The target is a bacterial acyl carrier protein.

Target sequence: MDSKLQKIFAETIGISIDKIADDLKYSSIPEWDSITHMTLIAVIEQEFDIMIDAEDVIDMNSFAKAKEIVAKYMD

Starting nanobody, numbered sequentially along the chain: QVQLAETGGGLVQPGGARTLSCAASESDFKLYIYGWYRQAPGKPRELVAEIDLFGYIKYGDSLKGRFTISRDNAANTVNLQMNNLAPEDTALYYCNAKGIEGFRLYDYWGQGTQVTVSS

In silico complex, binder last:
Amino acid sequence: MDSKLQKIFAETIGISIDKIADDLKYSSIPEWDSITHMTLIAVIEQEFDIMIDAEDVIDMNSFAKAKEIVAKYMD
Amino acid sequence: QVQLAETGGGLVQPGGARTLSCAASESDFKLYIYGWYRQAPGKPRELVAEIDLFGYIKYGDSLKGRFTISRDNAANTVNLQMNNLAPEDTALYYCNAKGIEGFRLYDYWGQGTQVTVSS
């Protein structure tokens, strides 16, 4: 699951997959902006067949948080 | 569909202050990127301020810290505090919202509110 999410981040944000680490944060790189964030959410919802609540969309401000949040919907 | 309604425009004396307010009619208000733009007659529309869903703010170059954007998620409003107004700030001020649905970017605009700074 984590490697699938890592690939989604890399492809959607448009950066090398080895830069997708737990300390990657929204606003720490220019490629991860608000428009890209909403696209990222849409891709995650499609690939995992889940519906992410608005509070979790806003809380997903790092790759580490993304793993935690997505795991919550997989249970 | 987001509907945007601007209020707070009017006539202001030079050096004065004014707060513009934009009411949004969308239940997912906090998932949108909101902005204020302005257009003076015969000039292109320009960014005044934008606030994203995380609260990060971008200001237009010409404003030099005189304007402050904020959003109130409880009231579903986006506010623009304008200080030290000058005649060059005379323009029609538009509220804007951007969101993504089904991989499509939606871009919504209000009708605008006029701010006129008289001599």

Every structure and binding outcome here is a computational estimate, and none has been measured.

What does I33N+F54M+I100V do to the starting nanobody?

Prediction: The modelled interface improves greatly, and this candidate becomes the incumbent. In CDR1, I33 lay against the target's S34 and I35, whereas N33 hydrogen-bonds to S34, which loses its bond to the binder's D52. In CDR2, M54 takes over the place of F54 among target residues Y26, H37, I58 and N61. In CDR3, V100 keeps target M38 but lets go of I35 and T39. An amide suits a serine neighbour, and flexible methionine may fit better than a rigid ring, but the credit cannot be divided among the replacements.

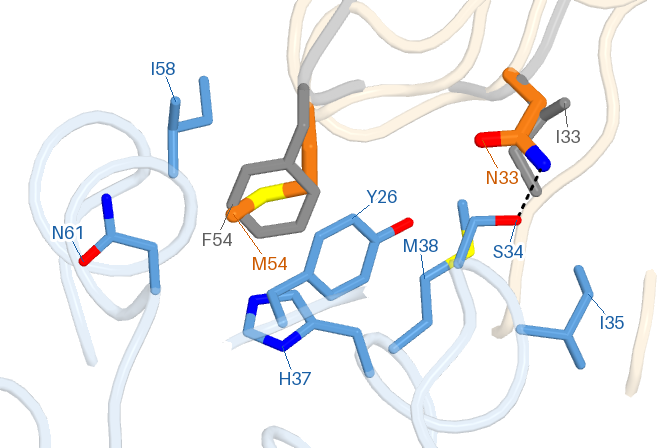
F54M and I33N near target Y26, S34, H37 and I58, with old side chains in gray, new ones in orange and target residues in blue. Only one of the repeated predictions is pictured each time, with dashes for its possible hydrogen bonds; the text goes by what most predictions agree on, which may be fewer bonds.

How does Y56L in CDR2 compare with the incumbent?

Prediction: It is expected to enhance affinity, and it is carried forward. Tyrosine touched the target's Y26 and S27, while leucine touches only Y26. A compact nonpolar group beside that ring seems sufficient, although the contacts do not explain why it is better.

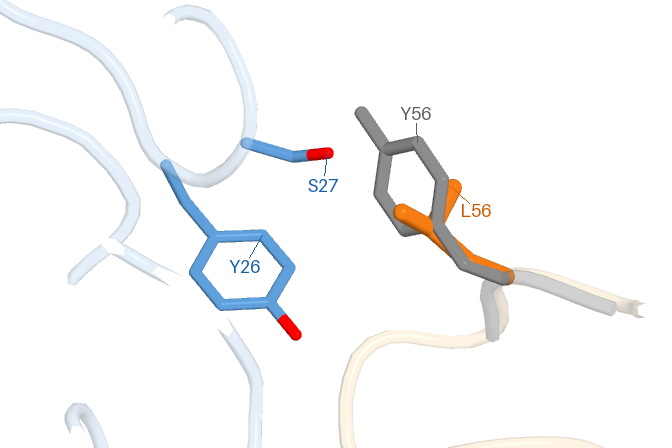
Y56L beside target Y26 and S27.

What follows from K30I+M54F+V100I?

Prediction: Binding is predicted to be much weaker, so the incumbent stays. In CDR1, K30 had a salt bridge to target E55 and lay along A54 and I58; uncharged I30 retains only A54. F54 and I100 meet the same target residues as their predecessors, and the binder's L53 gains target I58. Either the lost charge pair or a poorer fit of the bulkier side chains could be responsible.

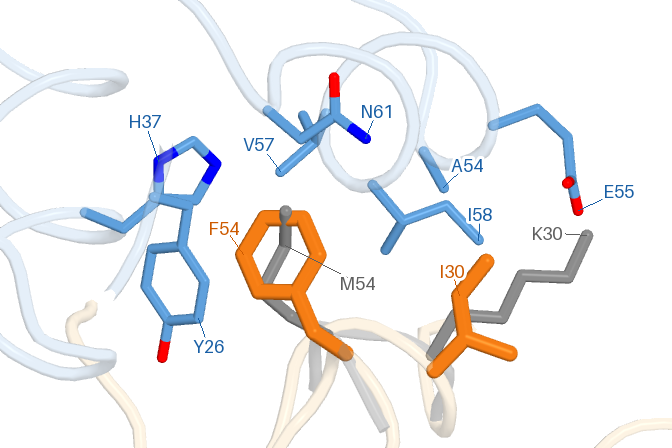
M54F and K30I with target Y26, H37, E55 and I58.

How does D52L+M54I fare?

Prediction: This candidate underperforms badly in silico and is dropped. The model finds no reliable docked arrangement, so the new contacts are unknown. In CDR2, D52 hydrogen-bonded to target Y26 and rested against S34. Leucine cannot make that bond, and branched isoleucine may not follow methionine's path between target Y26, H37 and I58.

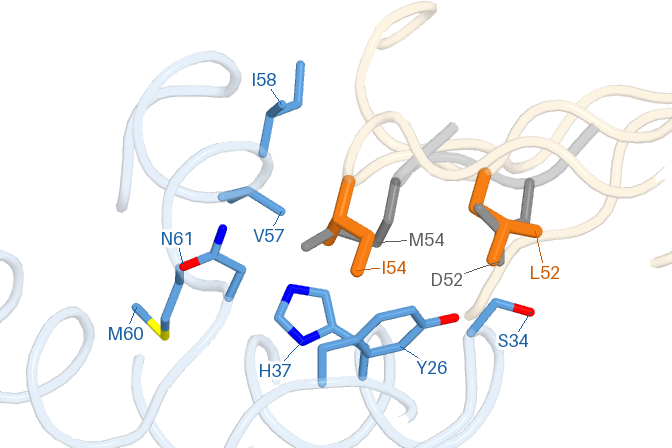
M54I and D52L near target Y26, S34, H37 and I58.

What happens with M54H alone?

Prediction: By the model, it is far less likely to bind, and M54 is retained. Again the complex cannot be placed with confidence. Methionine sat among the target's Y26, H37, I58 and N61, and a rigid, polar imidazole is plausibly a poor match for that partly hydrophobic site.

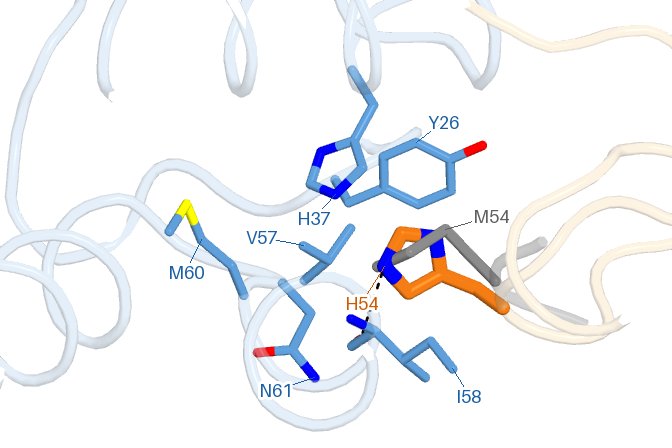
M54H among target Y26, H37, I58 and N61.

Where does D52E+L56F+F103L leave the interface?

Prediction: The modelled interface deteriorates, and the incumbent stands. The longer E52 still touches target S34 but loses the hydrogen bond to Y26. F56 reaches target S27 as well as Y26. In CDR3, F103 spanned the target's helical residues A42, V43 and Q46, but L103 falls short of Q46. A new contact between binder N33 and target M38 does not appear to compensate.

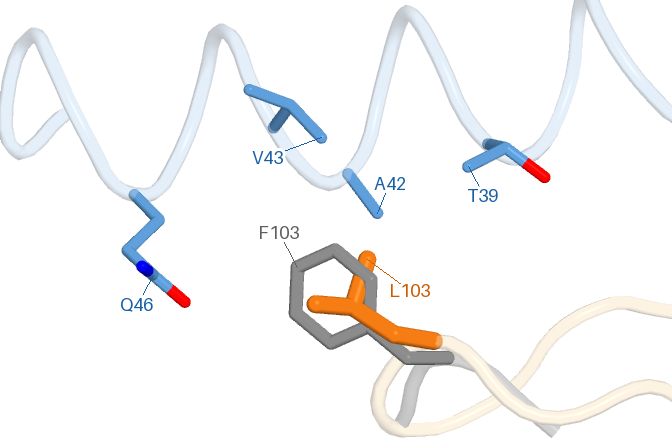
F103L against target A42, V43 and Q46.

And D52E+F103L, with L56 left in place?

Prediction: This pair is also expected to reduce affinity and is set aside. The same contacts with target Y26 and Q46 disappear, binder N33 again meets target M38, and the binder's L56 now leaves Y26 too. L56F was therefore not needed for a decline, though the effects of a longer acid and a smaller hydrophobe remain entangled.

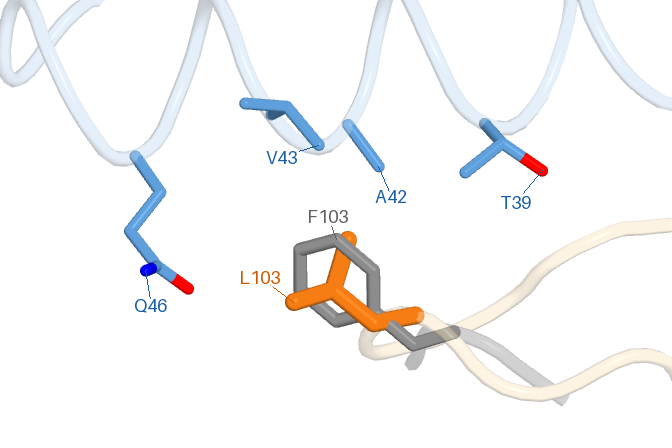
F103L beside target T39, A42, V43 and Q46.

What comes of K30G+L31I+Y32H in CDR1?

Prediction: The candidate is predicted to bind more weakly and is not kept. G30 gives up the salt bridge to target E55 and the contact with A54, only brushing I58. I31 meets target A54 and V57 as leucine did, and H32, like tyrosine, only grazes M38. Glycine may loosen the loop, or the other replacements may alter its shape.

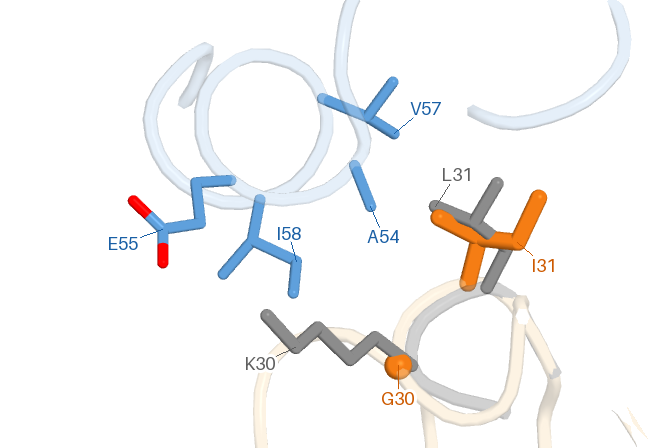
L31I and K30G near target A54, E55, V57 and I58.

What does K30I do by itself?

Prediction: The modelled interface is essentially unchanged, and the incumbent remains. Isoleucine keeps target A54 but loses I58 and the salt bridge to E55. That charge pair thus seems dispensable, perhaps because water competes for it. The large decline with K30I+M54F+V100I more likely involves the other replacements.

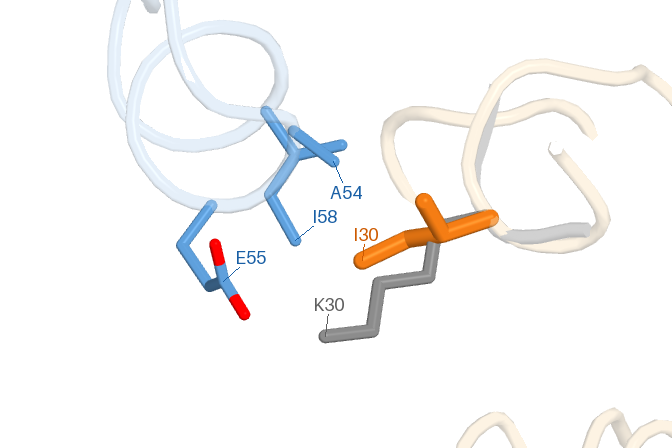
K30I beside target A54, E55 and I58.

How does N33S+F103D compare?

Prediction: A large drop in affinity is expected, so neither replacement is adopted. The shorter S33 loses the hydrogen bond to target S34 and scarcely reaches it. D103 holds no lasting contact where phenylalanine covered target A42, V43 and Q46, and a carboxylate is ill suited to alanine and valine. Elsewhere, binder V100 gains target I35 and binder L56 loses target Y26. Either replacement could be costly.

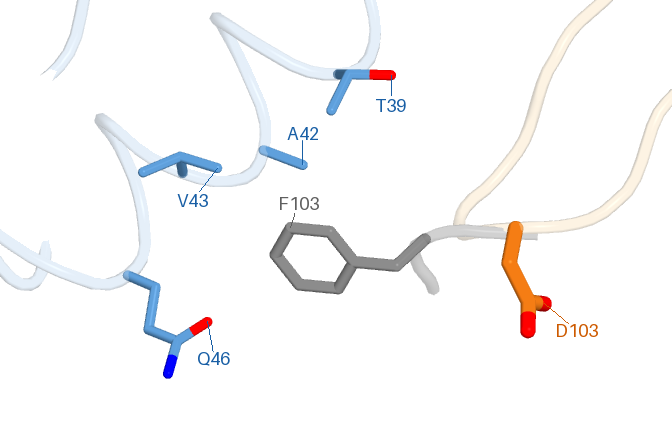
F103D near target A42, V43 and Q46.

What is the effect of Y32W?

Prediction: It underperforms by a wide margin in silico, and Y32 stays. Tyrosine only skimmed target M38, tryptophan makes no persistent target contact, and the binder's L31 gains target I58. These small shifts do not explain the result; the larger ring may disturb the binder's own loops.

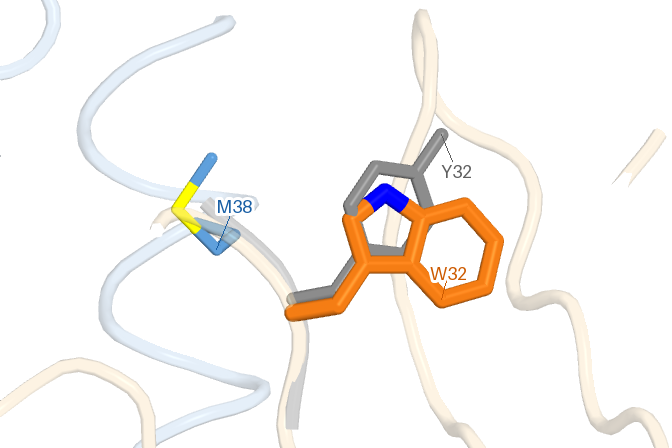
Y32W with target M38.

What does N33L+L53Y bring?

Prediction: The model rates it less likely to bind, and the incumbent holds. L33 lies against target S34 and I35 but cannot hydrogen-bond to S34. In CDR2, L53 touched target S34 and M38, whereas Y53 hydrogen-bonds to H37 and reaches M38, V57 and I58. The binder's L31, D52 and L56 also gain contacts, while its K30 loses target A54 and its M54 loses target I58. Tyrosine may be crowding M54, or the missing amide may matter; extra contacts need not mean a better fit.

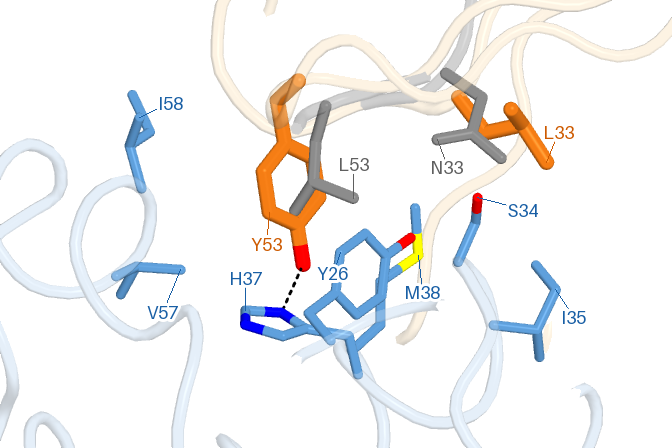
L53Y and N33L with target S34, I35, H37, M38 and I58.

How does K30A+K98L turn out?

Prediction: It is predicted to bind more tightly and becomes the incumbent. A30 gives up the salt bridge to target E55 and only lightly touches A54 and I58. In CDR3, K98 barely reached target M38, while L98 settles against I35. Exchanging a charge for a hydrophobe beside isoleucine is a plausible source of the gain, but neither replacement is tested alone.

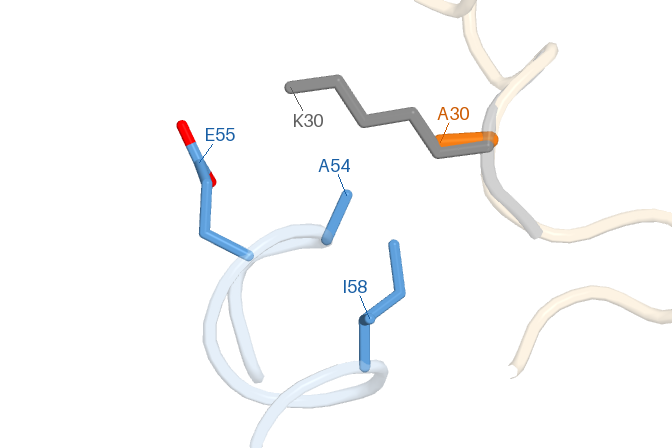
K30A near target A54, E55 and I58.

What happens with M54F on its own?

Prediction: The modelled interface deteriorates, so methionine stays. Phenylalanine keeps target Y26, H37, I58 and N61 and adds M60, while binder L53 gains target I58. Since nothing is lost, the contacts do not explain the decline. The site may prefer a slender, adaptable chain to a ring.

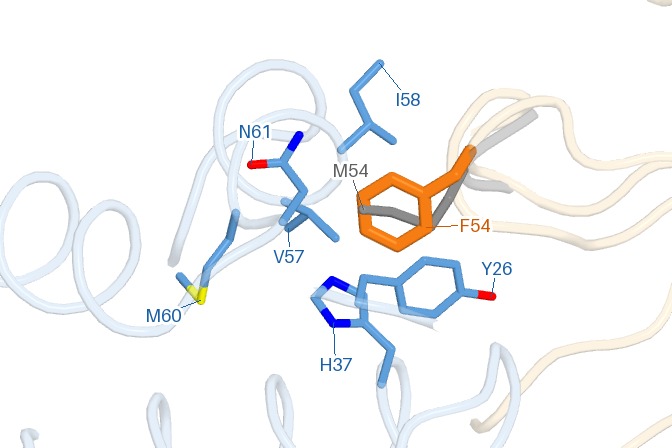
M54F among target Y26, H37, I58, M60 and N61.

What about N33V+M54F+L56I?

Prediction: Much weaker binding is predicted, and the candidate is discarded. V33 cannot hydrogen-bond to target S34 and hardly touches it. F54 again adds target M60, I56 keeps Y26, and the binder's D52 shifts from target S34 toward Y26. The decline exceeds that of M54F alone, suggesting a further cost from N33V, L56I or both.

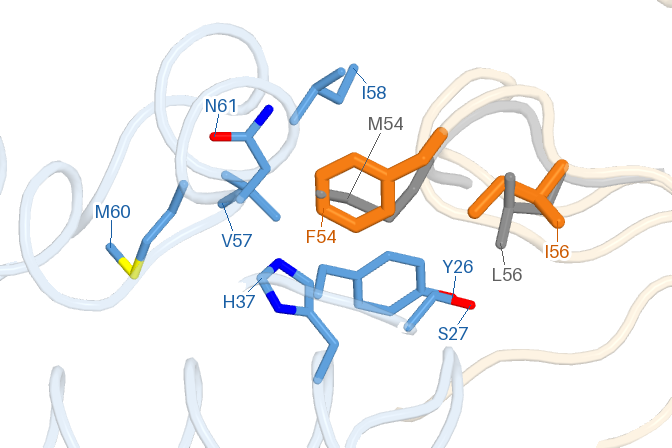
M54F and L56I near target Y26, S27, H37 and I58.

How does G99R in CDR3 perform?

Prediction: It performs about like the incumbent in silico and is not adopted. Arginine lies against target M38, which glycine only brushed. Meanwhile target I35 gains the binder's V100 and loses its L105, so the loop may simply be trading contacts.

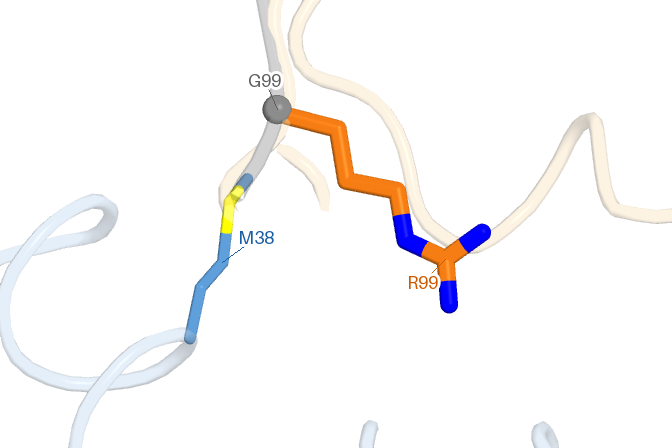
G99R beside target M38.

What results from Y32R+F103Y?

Prediction: Affinity is expected to fall, leaving the incumbent in place. R32 is as marginal to target M38 as tyrosine was. Y103 preserves the contacts with target A42, V43 and Q46 and adds a hydrogen bond to Q46. The contacts do not account for the loss, which could come from either replacement.

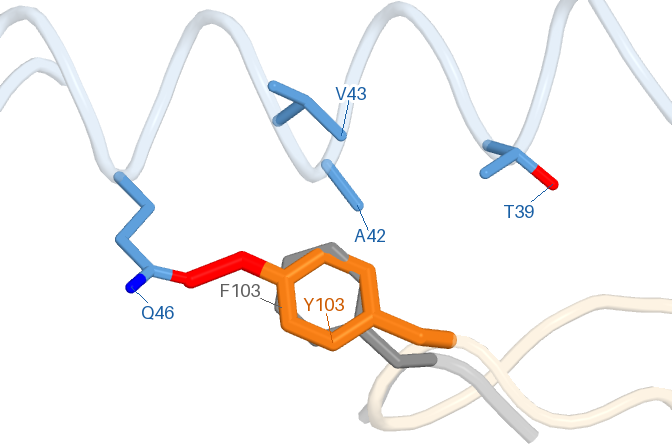
F103Y against target A42, V43 and Q46.

The best design overall carries K30A+I33N+F54M+Y56L+K98L+I100V. Its interface is modelled with confidence, and it is predicted to bind far more tightly than the starting nanobody.

Final sequence: QVQLAETGGGLVQPGGARTLSCAASESDFALYNYGWYRQAPGKPRELVAEIDLMGLIKYGDSLKGRFTISRDNAANTVNLQMNNLAPEDTALYYCNALGVEGFRLYDYWGQGTQVTVSS

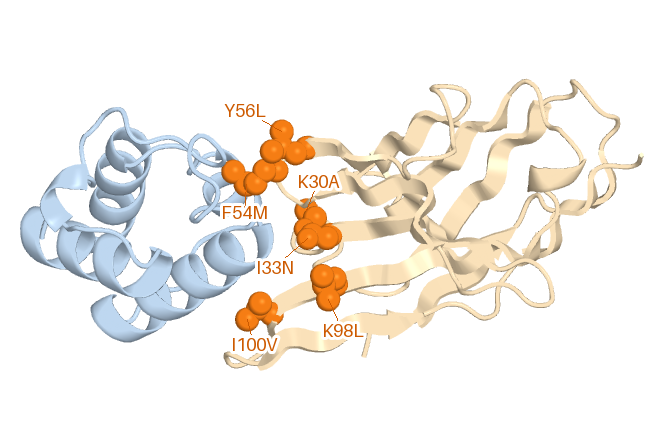
The final complex, with the target in pale blue, the binder in pale orange and side chains that differ from the start as orange spheres.

For this target, the predictions favor a largely hydrophobic binding surface with well-placed polar anchors. The clearest preference is for methionine at binder position 54, among target Y26, H37, I58 and N61, and leucine is preferred to tyrosine at 56, beside target Y26. The best design also sets L31 against target A54 and V57, L53 against S34, H37 and M38, L98 and L105 against I35, V100 against M38, and F103 across A42, V43 and Q46. Its anchors are N33, bonded to target S34, and D52, bonded to target Y26. Candidates that give up N33, D52 or F103 all do worse, though always with other replacements present.

The predictions argue against phenylalanine or histidine at binder position 54 and tryptophan at 32, even though that residue hardly meets the target. They show no need for a salt bridge to target E55, and they do not reward added bulk merely for touching more of the target.